Biochemist: The target is a bacterial PIN domain-containing protein: MKLYLLDANVLITANRDYYSMEMVPVFWEWLLHMAERGHVKMPIETLEEVRDGGGKVKKDALVSWLNRADVYEKLVLEEDAVPEIVAAVMAKGYAPDLDETELEAVGRDPFLIAYAAADRDNRVVVSIEVSAPAKKRANRRVPDACHDNGVSVCNTFTMLRELGFTTAWIKPAA

The starting minibinder is: SNVSIRQLSKKGREVVRRVILQRSVLVAQGDAEGIRAVFDSAVREVLEDGNLTGLQKRRAVIYLEDLFRRFRAML

The two are predicted to dock like this:
Amino acid sequence: MKLYLLDANVLITANRDYYSMEMVPVFWEWLLHMAERGHVKMPIETLEEVRDGGGKVKKDALVSWLNRADVYEKLVLEEDAVPEIVAAVMAKGYAPDLDETELEAVGRDPFLIAYAAADRDNRVVVSIEVSAPAKKRANRRVPDACHDNGVSVCNTFTMLRELGFTTAWIKPAA
Amino acid sequence: SNVSIRQLSKKGREVVRRVILQRSVLVAQGDAEGIRAVFDSAVREVLEDGNLTGLQKRRAVIYLEDLFRRFRAML
């Protein structure tokens, strides 16, 4: 009974590269069903990162989908980041003394990891980043920062296998 | 008394996230003066933003004051 917490790039690459909304709409219906069941959520920080898309993505099908109230309300994690946990994630996963440039580079990743760290046994970070343990400070990869914080992490395809996504899936009747 | 992150404007959430990250570093360094300065600056930024309503400003300030109390307690 794991809750999968999505990084912004999970949805971005799913739409752009693997399961475009035009060609594979069943993936997005399935994802929303998983969100309704409490298996998949997005922290508000990562959800807004998708919506912002660098600040101007109103024409994007993914942004339009996320702007639907029924989508947003099912997908958003109804929880605030715990500042104390964010602080611990920063110190353990990155560095205790990041400067202003490094803080900007880290962005929203510490929040994602902190939401999982708030309930480590039941939550998994989903990230497309590839581990690179030699990276330091703000350049630390999400899987490596997760590991340093005792947080479970997997990629999109692992989540899909664990939750049983298939293109033959049919939305259950209400 | 509690304001949730979802009740904030986009600007309020941006300021809060930046403050949380900046505080995390300052707490690790034990820099109480820096913590106060960043909170004072964040509150001013919100109050001076011409695009926020009075309610949006009030909610953001309430959230920031709660954050200040929490970060001060971590010292």
């Amino acid at each position: 009974m794991k809750l999968y917490l999505l990084d912004a790039n999970v949805l971005i690459t799913a739409n752009r590269d693997y399961y475009s909304m035009e060609m594979v709409p069943v993936f997005w219906e399935w994802l929303l069903h998983m969100a309704e069941r409490g298996h998949v959520k997005m922290p508000i920080e990562t959800l807004e990162e998708v919506r912002d898309g660098g600040g101007k993505v109103k024409k994007d099908a993914l942004v339009s989908w996320l702007n639907r109230a029924d989508v947003y309300e099912k997908l958003v994690l109804e929880e605030d980041a715990v500042p104390e946990i964010v602080a611990a994630v920063m110190a353990k996963g990155y560095a205790p003394d990041l400067d202003e440039t490094e803080l900007e580079a880290v962005g929203r990743d510490p929040f994602l990891i902190a939401y999982a760290a708030a309930d480590r046994d039941n939550r998994v970070v989903v990230s497309i980043e590839v581990s690179a343990p030699a990276k330091k400070r703000a350049n630390r990869r999400v899987p490596d920062a997760c590991h340093d914080n005792g947080v479970s992490v997997c990629n999109t395809f692992t989540m899909l296998r664990e939750l049983g996504f298939t293109t033959a899936w049919i939305k259950p009747a209400a | 008394s509690n304001v949730s992150i979802r009740q904030l404007s986009k600007k309020g959430r941006e300021v809060v996230r930046r403050v949380i990250l900046q505080r995390s570093v300052l707490v690790a360094q034990g820099d109480a003066e820096g913590i106060r300065a960043v909170f004072d600056s964040a509150v001013r930024e919100v109050l001076e933003d011409g695009n926020l309503t009075g309610l949006q400003k009030r909610r953001a300030v309430i959230y920031l004051e709660d954050l200040f109390r929490r970060f001060r307690a971590m010292l």

Structural biologist: Every structure and binding outcome here is computed rather than measured.

Biochemist: The first candidate has I20V and V25P in binder helix 1. I20 rests against target V86 and F111, and V25 against D97 and L103. Better, worse or a tie?

Structural biologist: Far worse, by prediction. V20 keeps only F111, and P25 just grazes target P96. Binder I5 and A28 also lose contacts, so the pair may shift how the helix sits.

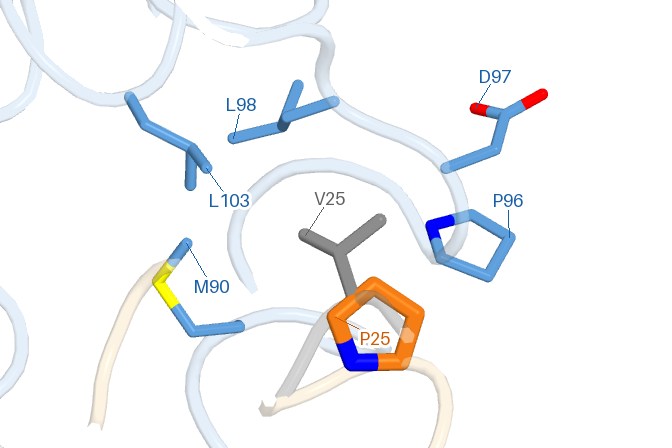
V25P near target P96, D97 and L103, with the old side chain gray, the new one orange and target residues blue. These views use one predicted model apiece and draw its polar contacts as dashes; the discussion ignores those that don't recur across predictions.

Biochemist: Next come L21F and Q22R. Binder L21 lies against target M90, P110 and F111, while Q22 skims L103. Do they strengthen or weaken binding?

Structural biologist: They are predicted to weaken it. F21 adds target L103 and G107, and R22 forms a salt bridge with E100, but binder S24 and Y63 lose packing. The larger side chains may displace their neighbors.

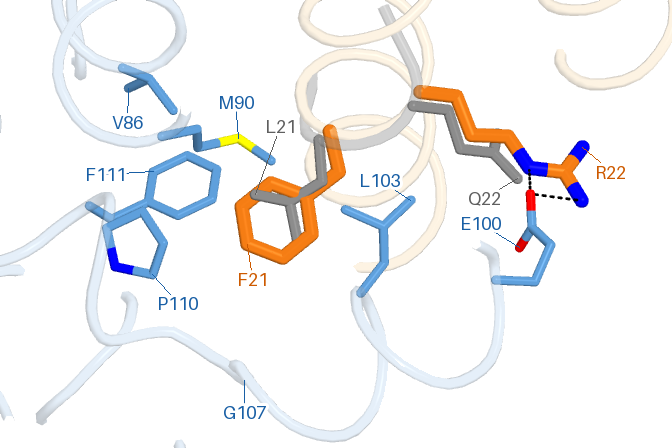
L21F and Q22R with target M90, E100, L103 and F111.

Biochemist: What about R6E with K10E? Binder R6, in the opening loop, touches target I44 and V76 and pairs with E73 and E78. K10 pairs with D52. Is binding lower or higher?

Structural biologist: Much lower in the prediction. E6 hydrogen-bonds to target Y72, but the salt bridges vanish. With E6 near E78 and E10 near D52, repulsion probably replaces attraction.

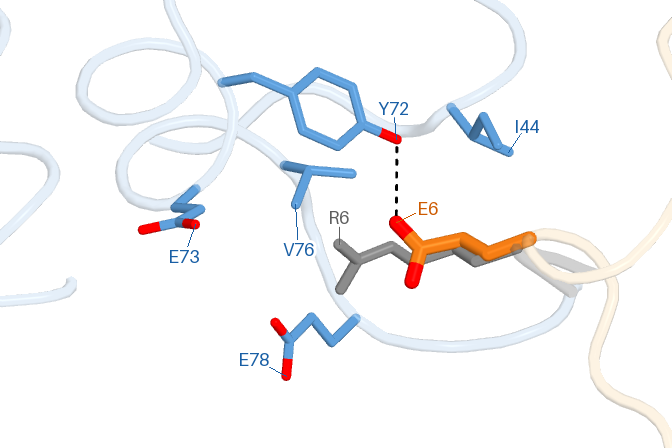
R6E with target Y72, E73 and E78.

Biochemist: Now R6K changes that same arginine, alongside L67I in binder helix 3, where leucine contacts target P83. How would you tag it?

Structural biologist: A predicted tie. K6 still pairs with target E73 and E78, suggesting that either positive side chain serves. I67 only brushes P83, while binder I20 gains contact there.

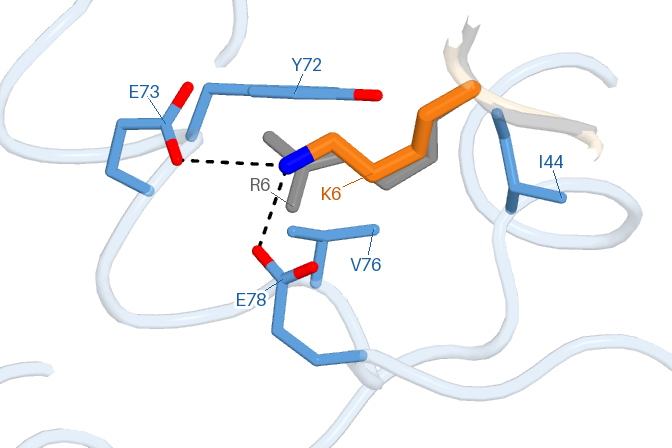
R6K with target E73 and E78.

Biochemist: Take V25P alone, replacing the valine against target D97 and L103. Stronger or weaker?

Structural biologist: Weaker, the model says. P25 makes only glancing contact with target P96, binder A28 leaves P96, and I5 loses its backbone hydrogen bond to D80. Proline lacks a backbone NH and may distort the helix in this sequence.

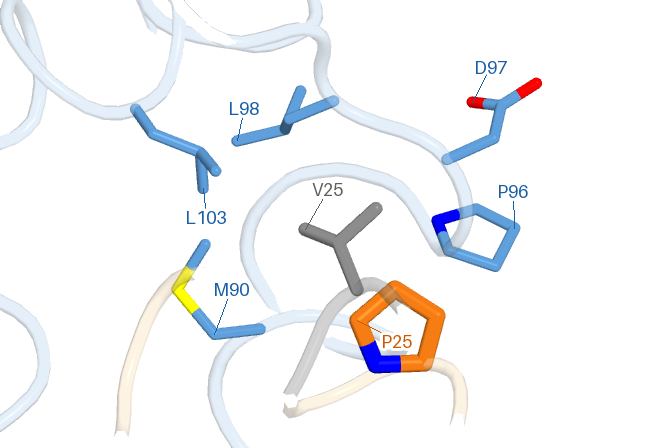
V25P with target P96, D97 and L103.

Biochemist: V27A shrinks a binder helix 1 residue with no consistent target contact. Does binding go down or up?

Structural biologist: Predicted binding goes up, and this candidate becomes the parent. A27 has no consistent contact either, but binder I20 now reaches target P83. The effect seems indirect, perhaps because alanine favors a helix more than valine does.

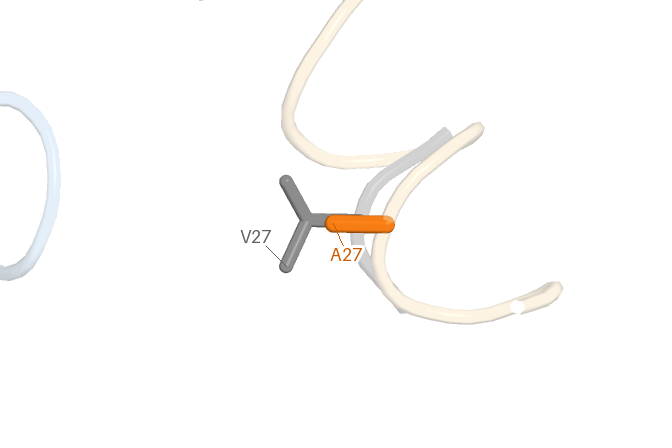
V27A, with no target residue close enough to draw.

Biochemist: On this parent, consider I20V with V25P. Binder I20 touches target P83, V86 and F111, and V25 touches D97 and L103. What's the verdict?

Structural biologist: Worse, as modelled. V20 loses P83, P25 loses L103, and binder R6 slips off target I44. Reduced nonpolar contact is a plausible cause.

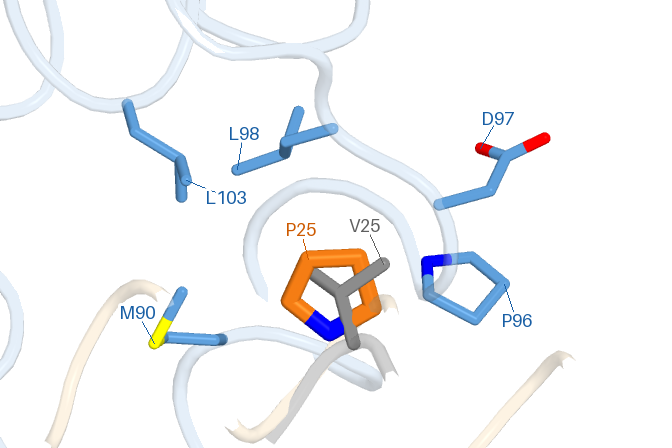
V25P with target D97 and L103.

Biochemist: And I20V by itself, trimming the side chain against target P83, V86 and F111? Does it strengthen or weaken binding?

Structural biologist: Neither; predicted binding stays about the same, and the parent stands. Valine keeps those contacts, which points to proline, or the combination, as the previous candidate's problem.

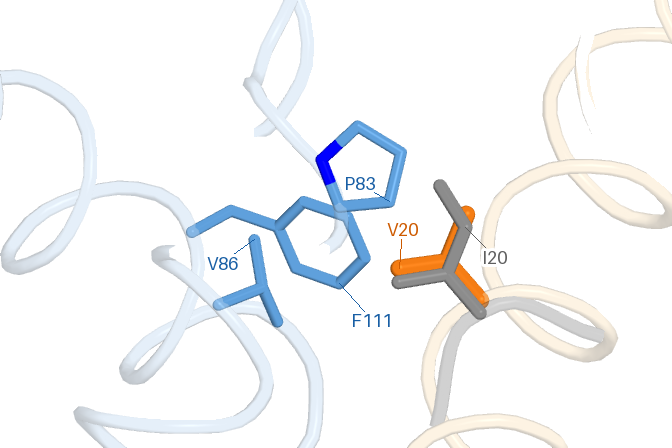
I20V with target P83, V86 and F111.

Biochemist: K10T and S24G are next. Binder K10 pairs with target D52, and S24 sits against A87 and M90. Lower or higher?

Structural biologist: Essentially unchanged in the prediction. T10 gives up the salt bridge and skims target E48, G24 hardly meets A87 or M90, and binder L21 gains L103. The D52 pairing appears dispensable, at least in this combination.

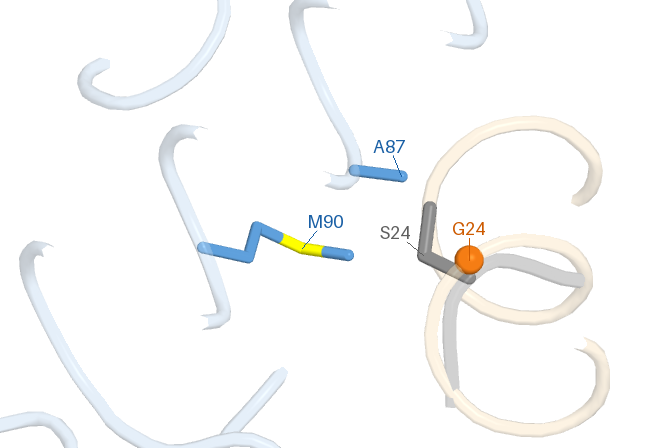
S24G with target A87 and M90.

Biochemist: How do you rate L21W with Q22E? Binder L21 contacts target M90, P110 and F111, and Q22 lightly touches E100 and L103.

Structural biologist: The prediction is far worse. W21 gains target L103 and a hydrogen bond to the G107 backbone but loses P110. E22 makes no lasting contact, and binder V25 leaves D97. Tryptophan may be too bulky, and glutamate may be repelled by E100; I can't separate those effects.

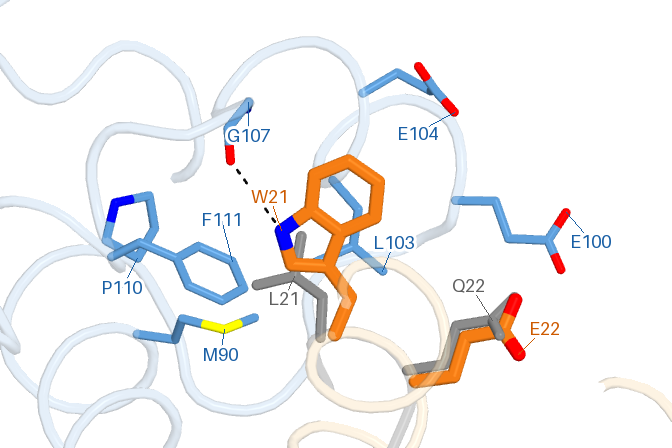
L21W and Q22E with target M90, E100, G107 and P110.

Biochemist: Now R23M joins V25P. Binder R23 only grazes target A87, while V25 rests on D97 and L103. Is binding strengthened or weakened?

Structural biologist: It is predicted to strengthen, making this the new parent. M23 has no regular target contact, but P25 now holds both D97 and L103. Binder R70 gains packing against E84, while R6 loses I44. Methionine may help the helix accommodate proline, though R23M is untested alone and the contacts don't settle it.

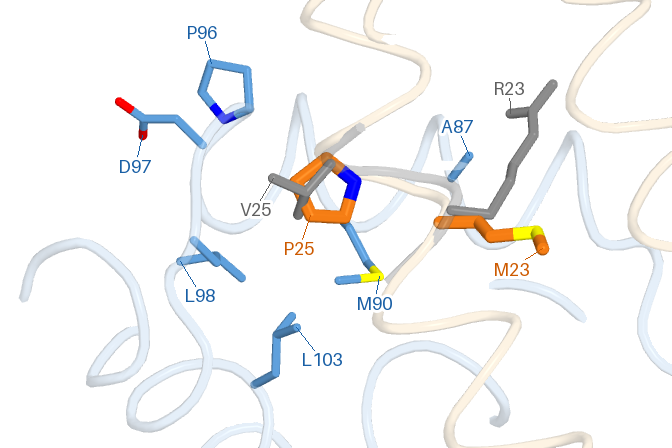
R23M and V25P with target A87, D97 and L103.

Biochemist: Here is I20V on the new parent, where isoleucine still meets target P83, V86 and F111. Lower or higher?

Structural biologist: Neither, by prediction. V20 loses P83 but retains V86 and F111, which seem to be enough. The parent keeps isoleucine.

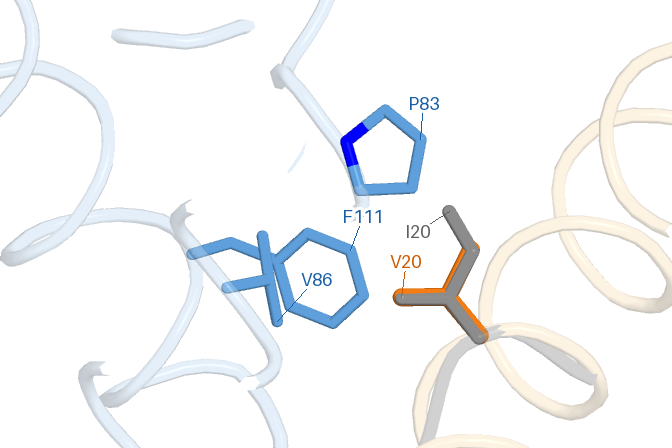
I20V beside target P83, V86 and F111.

Biochemist: R70L edits binder helix 3, where arginine lies along target P83 and E84 and forms a salt bridge with E84. Better, worse or tied?

Structural biologist: It comes out worse in the model. Leucine touches both residues but cannot form the salt bridge, and binder A28 loses target P96. A nonpolar group may suit this acidic spot poorly.

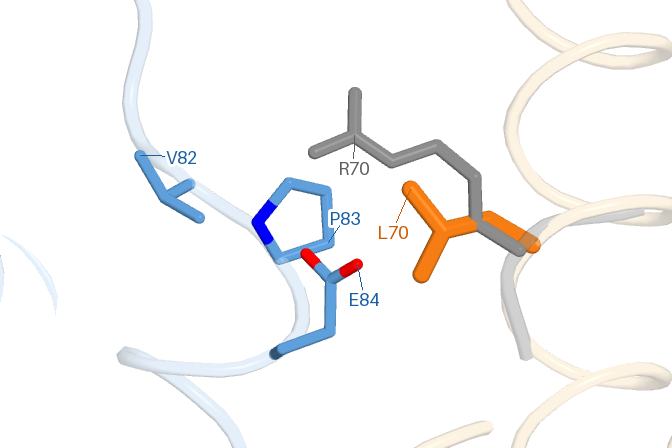
R70L with target P83 and E84.

Biochemist: Then R70E replaces that same arginine, together with F71Y, whose phenylalanine contacts target P83. Stronger or weaker?

Structural biologist: Predicted binding is about level, so neither edit is kept. E70 and Y71 both touch P83, and binder M74 joins them, while I20, P25 and A28 lose contacts. The E84 salt bridge is gone too, so it seems not to be essential. The contacts don't explain why this fares better than leucine.

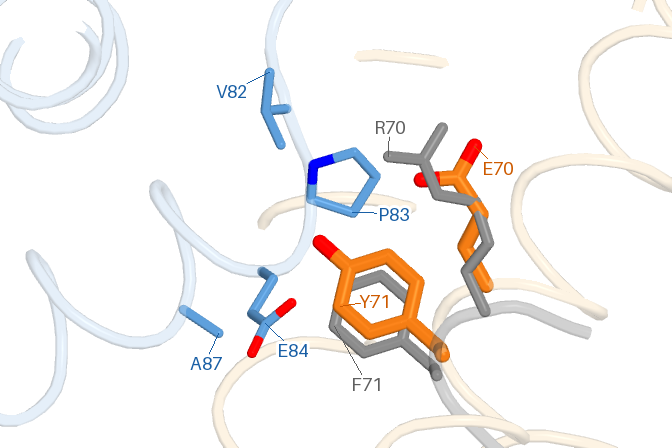
R70E and F71Y with target P83 and E84.

Biochemist: Q22A removes a binder glutamine that hydrogen-bonds to target E100 in this parent. Does binding fall or rise?

Structural biologist: It is expected to stay much the same. Alanine merely brushes target L103, so the hydrogen bond probably adds little. Q22 stays.

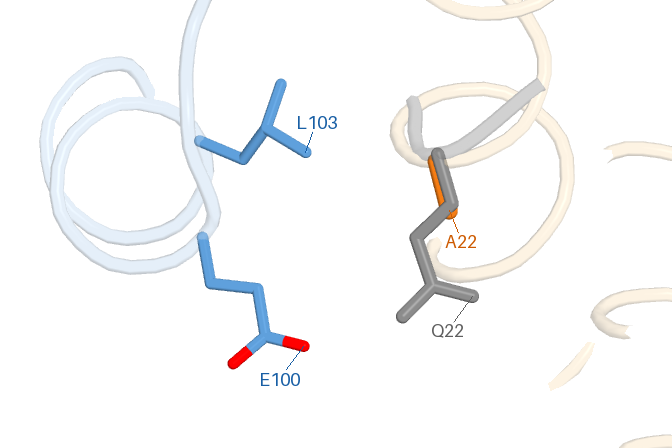
Q22A with target E100 and L103.

Biochemist: What tag goes on S4F with Q29M? Binder S4, in the opening loop, skims target D80, and Q29 skims P96 and D97.

Structural biologist: A computed tie, leaving the parent unchanged. F4 settles against D80, and M29 just reaches D97. Nonpolar side chains probably gain little beside these acidic loop residues.

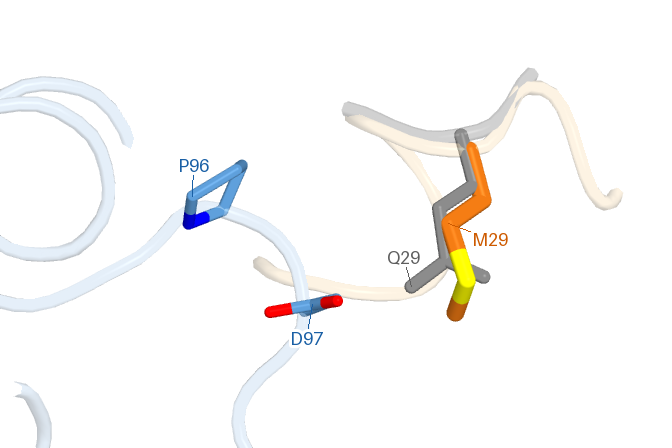
Q29M with target P96 and D97.

Biochemist: Consider S24N with P25E. Binder S24 nestles against target A87 and M90, and P25 against D97 and L103. Do they strengthen or weaken binding?

Structural biologist: They are predicted to weaken it greatly. The binder has no reliable placement, so I can't describe new contacts. Asparagine might crowd A87 and M90, and glutamate might be repelled by D97.

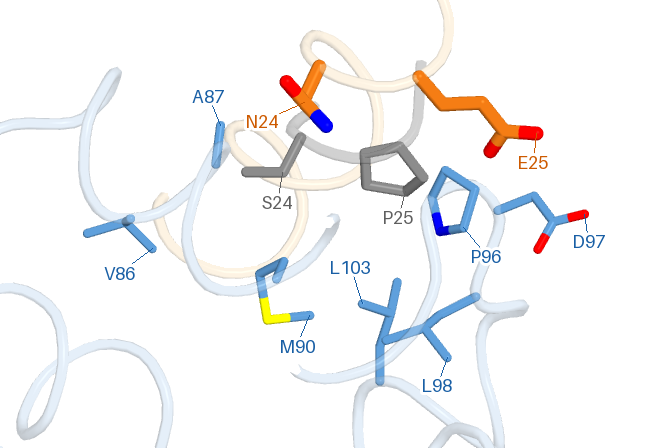
S24N and P25E with target A87, M90, D97 and L103.

Biochemist: Which design is best overall?

Structural biologist: The one carrying R23M, V25P and V27A, with a confidently modelled interface and far better predicted binding than the start: SNVSIRQLSKKGREVVRRVILQMSPLAAQGDAEGIRAVFDSAVREVLEDGNLTGLQKRRAVIYLEDLFRRFRAML

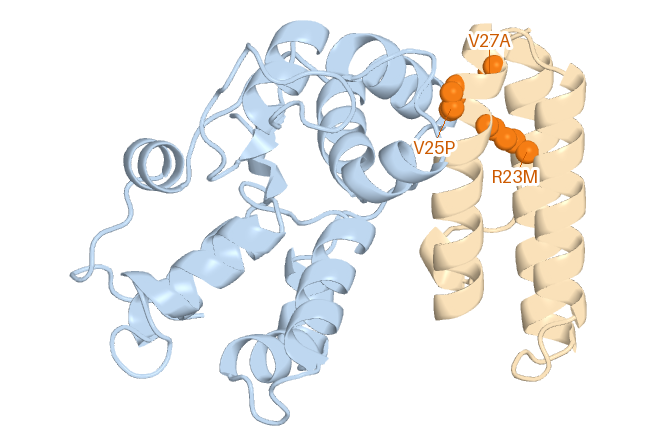
The final complex, with the target pale blue, the binder pale orange and side chains that differ from the start as orange spheres.

Biochemist: So what does this target want from a binder?

Structural biologist: The predictions favor moderately sized nonpolar side chains along binder helix 1: isoleucine or valine at 20 against target V86 and F111, and leucine at 21 against M90 and F111. They favor a small residue at 24, and valine or proline at 25 against D97 and L103, with proline succeeding only alongside M23 and A27. Alanine is preferred to valine at 27, despite having no steady contact.

They also favor arginine or lysine at binder position 6, facing target E73 and E78. Binder R13 pairs with target E48, R17 lies against F111, and I5 and Y63 hydrogen-bond to D80, though no edit tests these. In helix 3, binder L67, R70 and F71 cover target P83, and arginine beats leucine at 70.

The predictions argue against acidic residues at binder positions 6 and 10 together, aromatics at 21 combined with charges at 22, and N24 with E25. Those edits come in pairs, so the cautions apply to the pairs.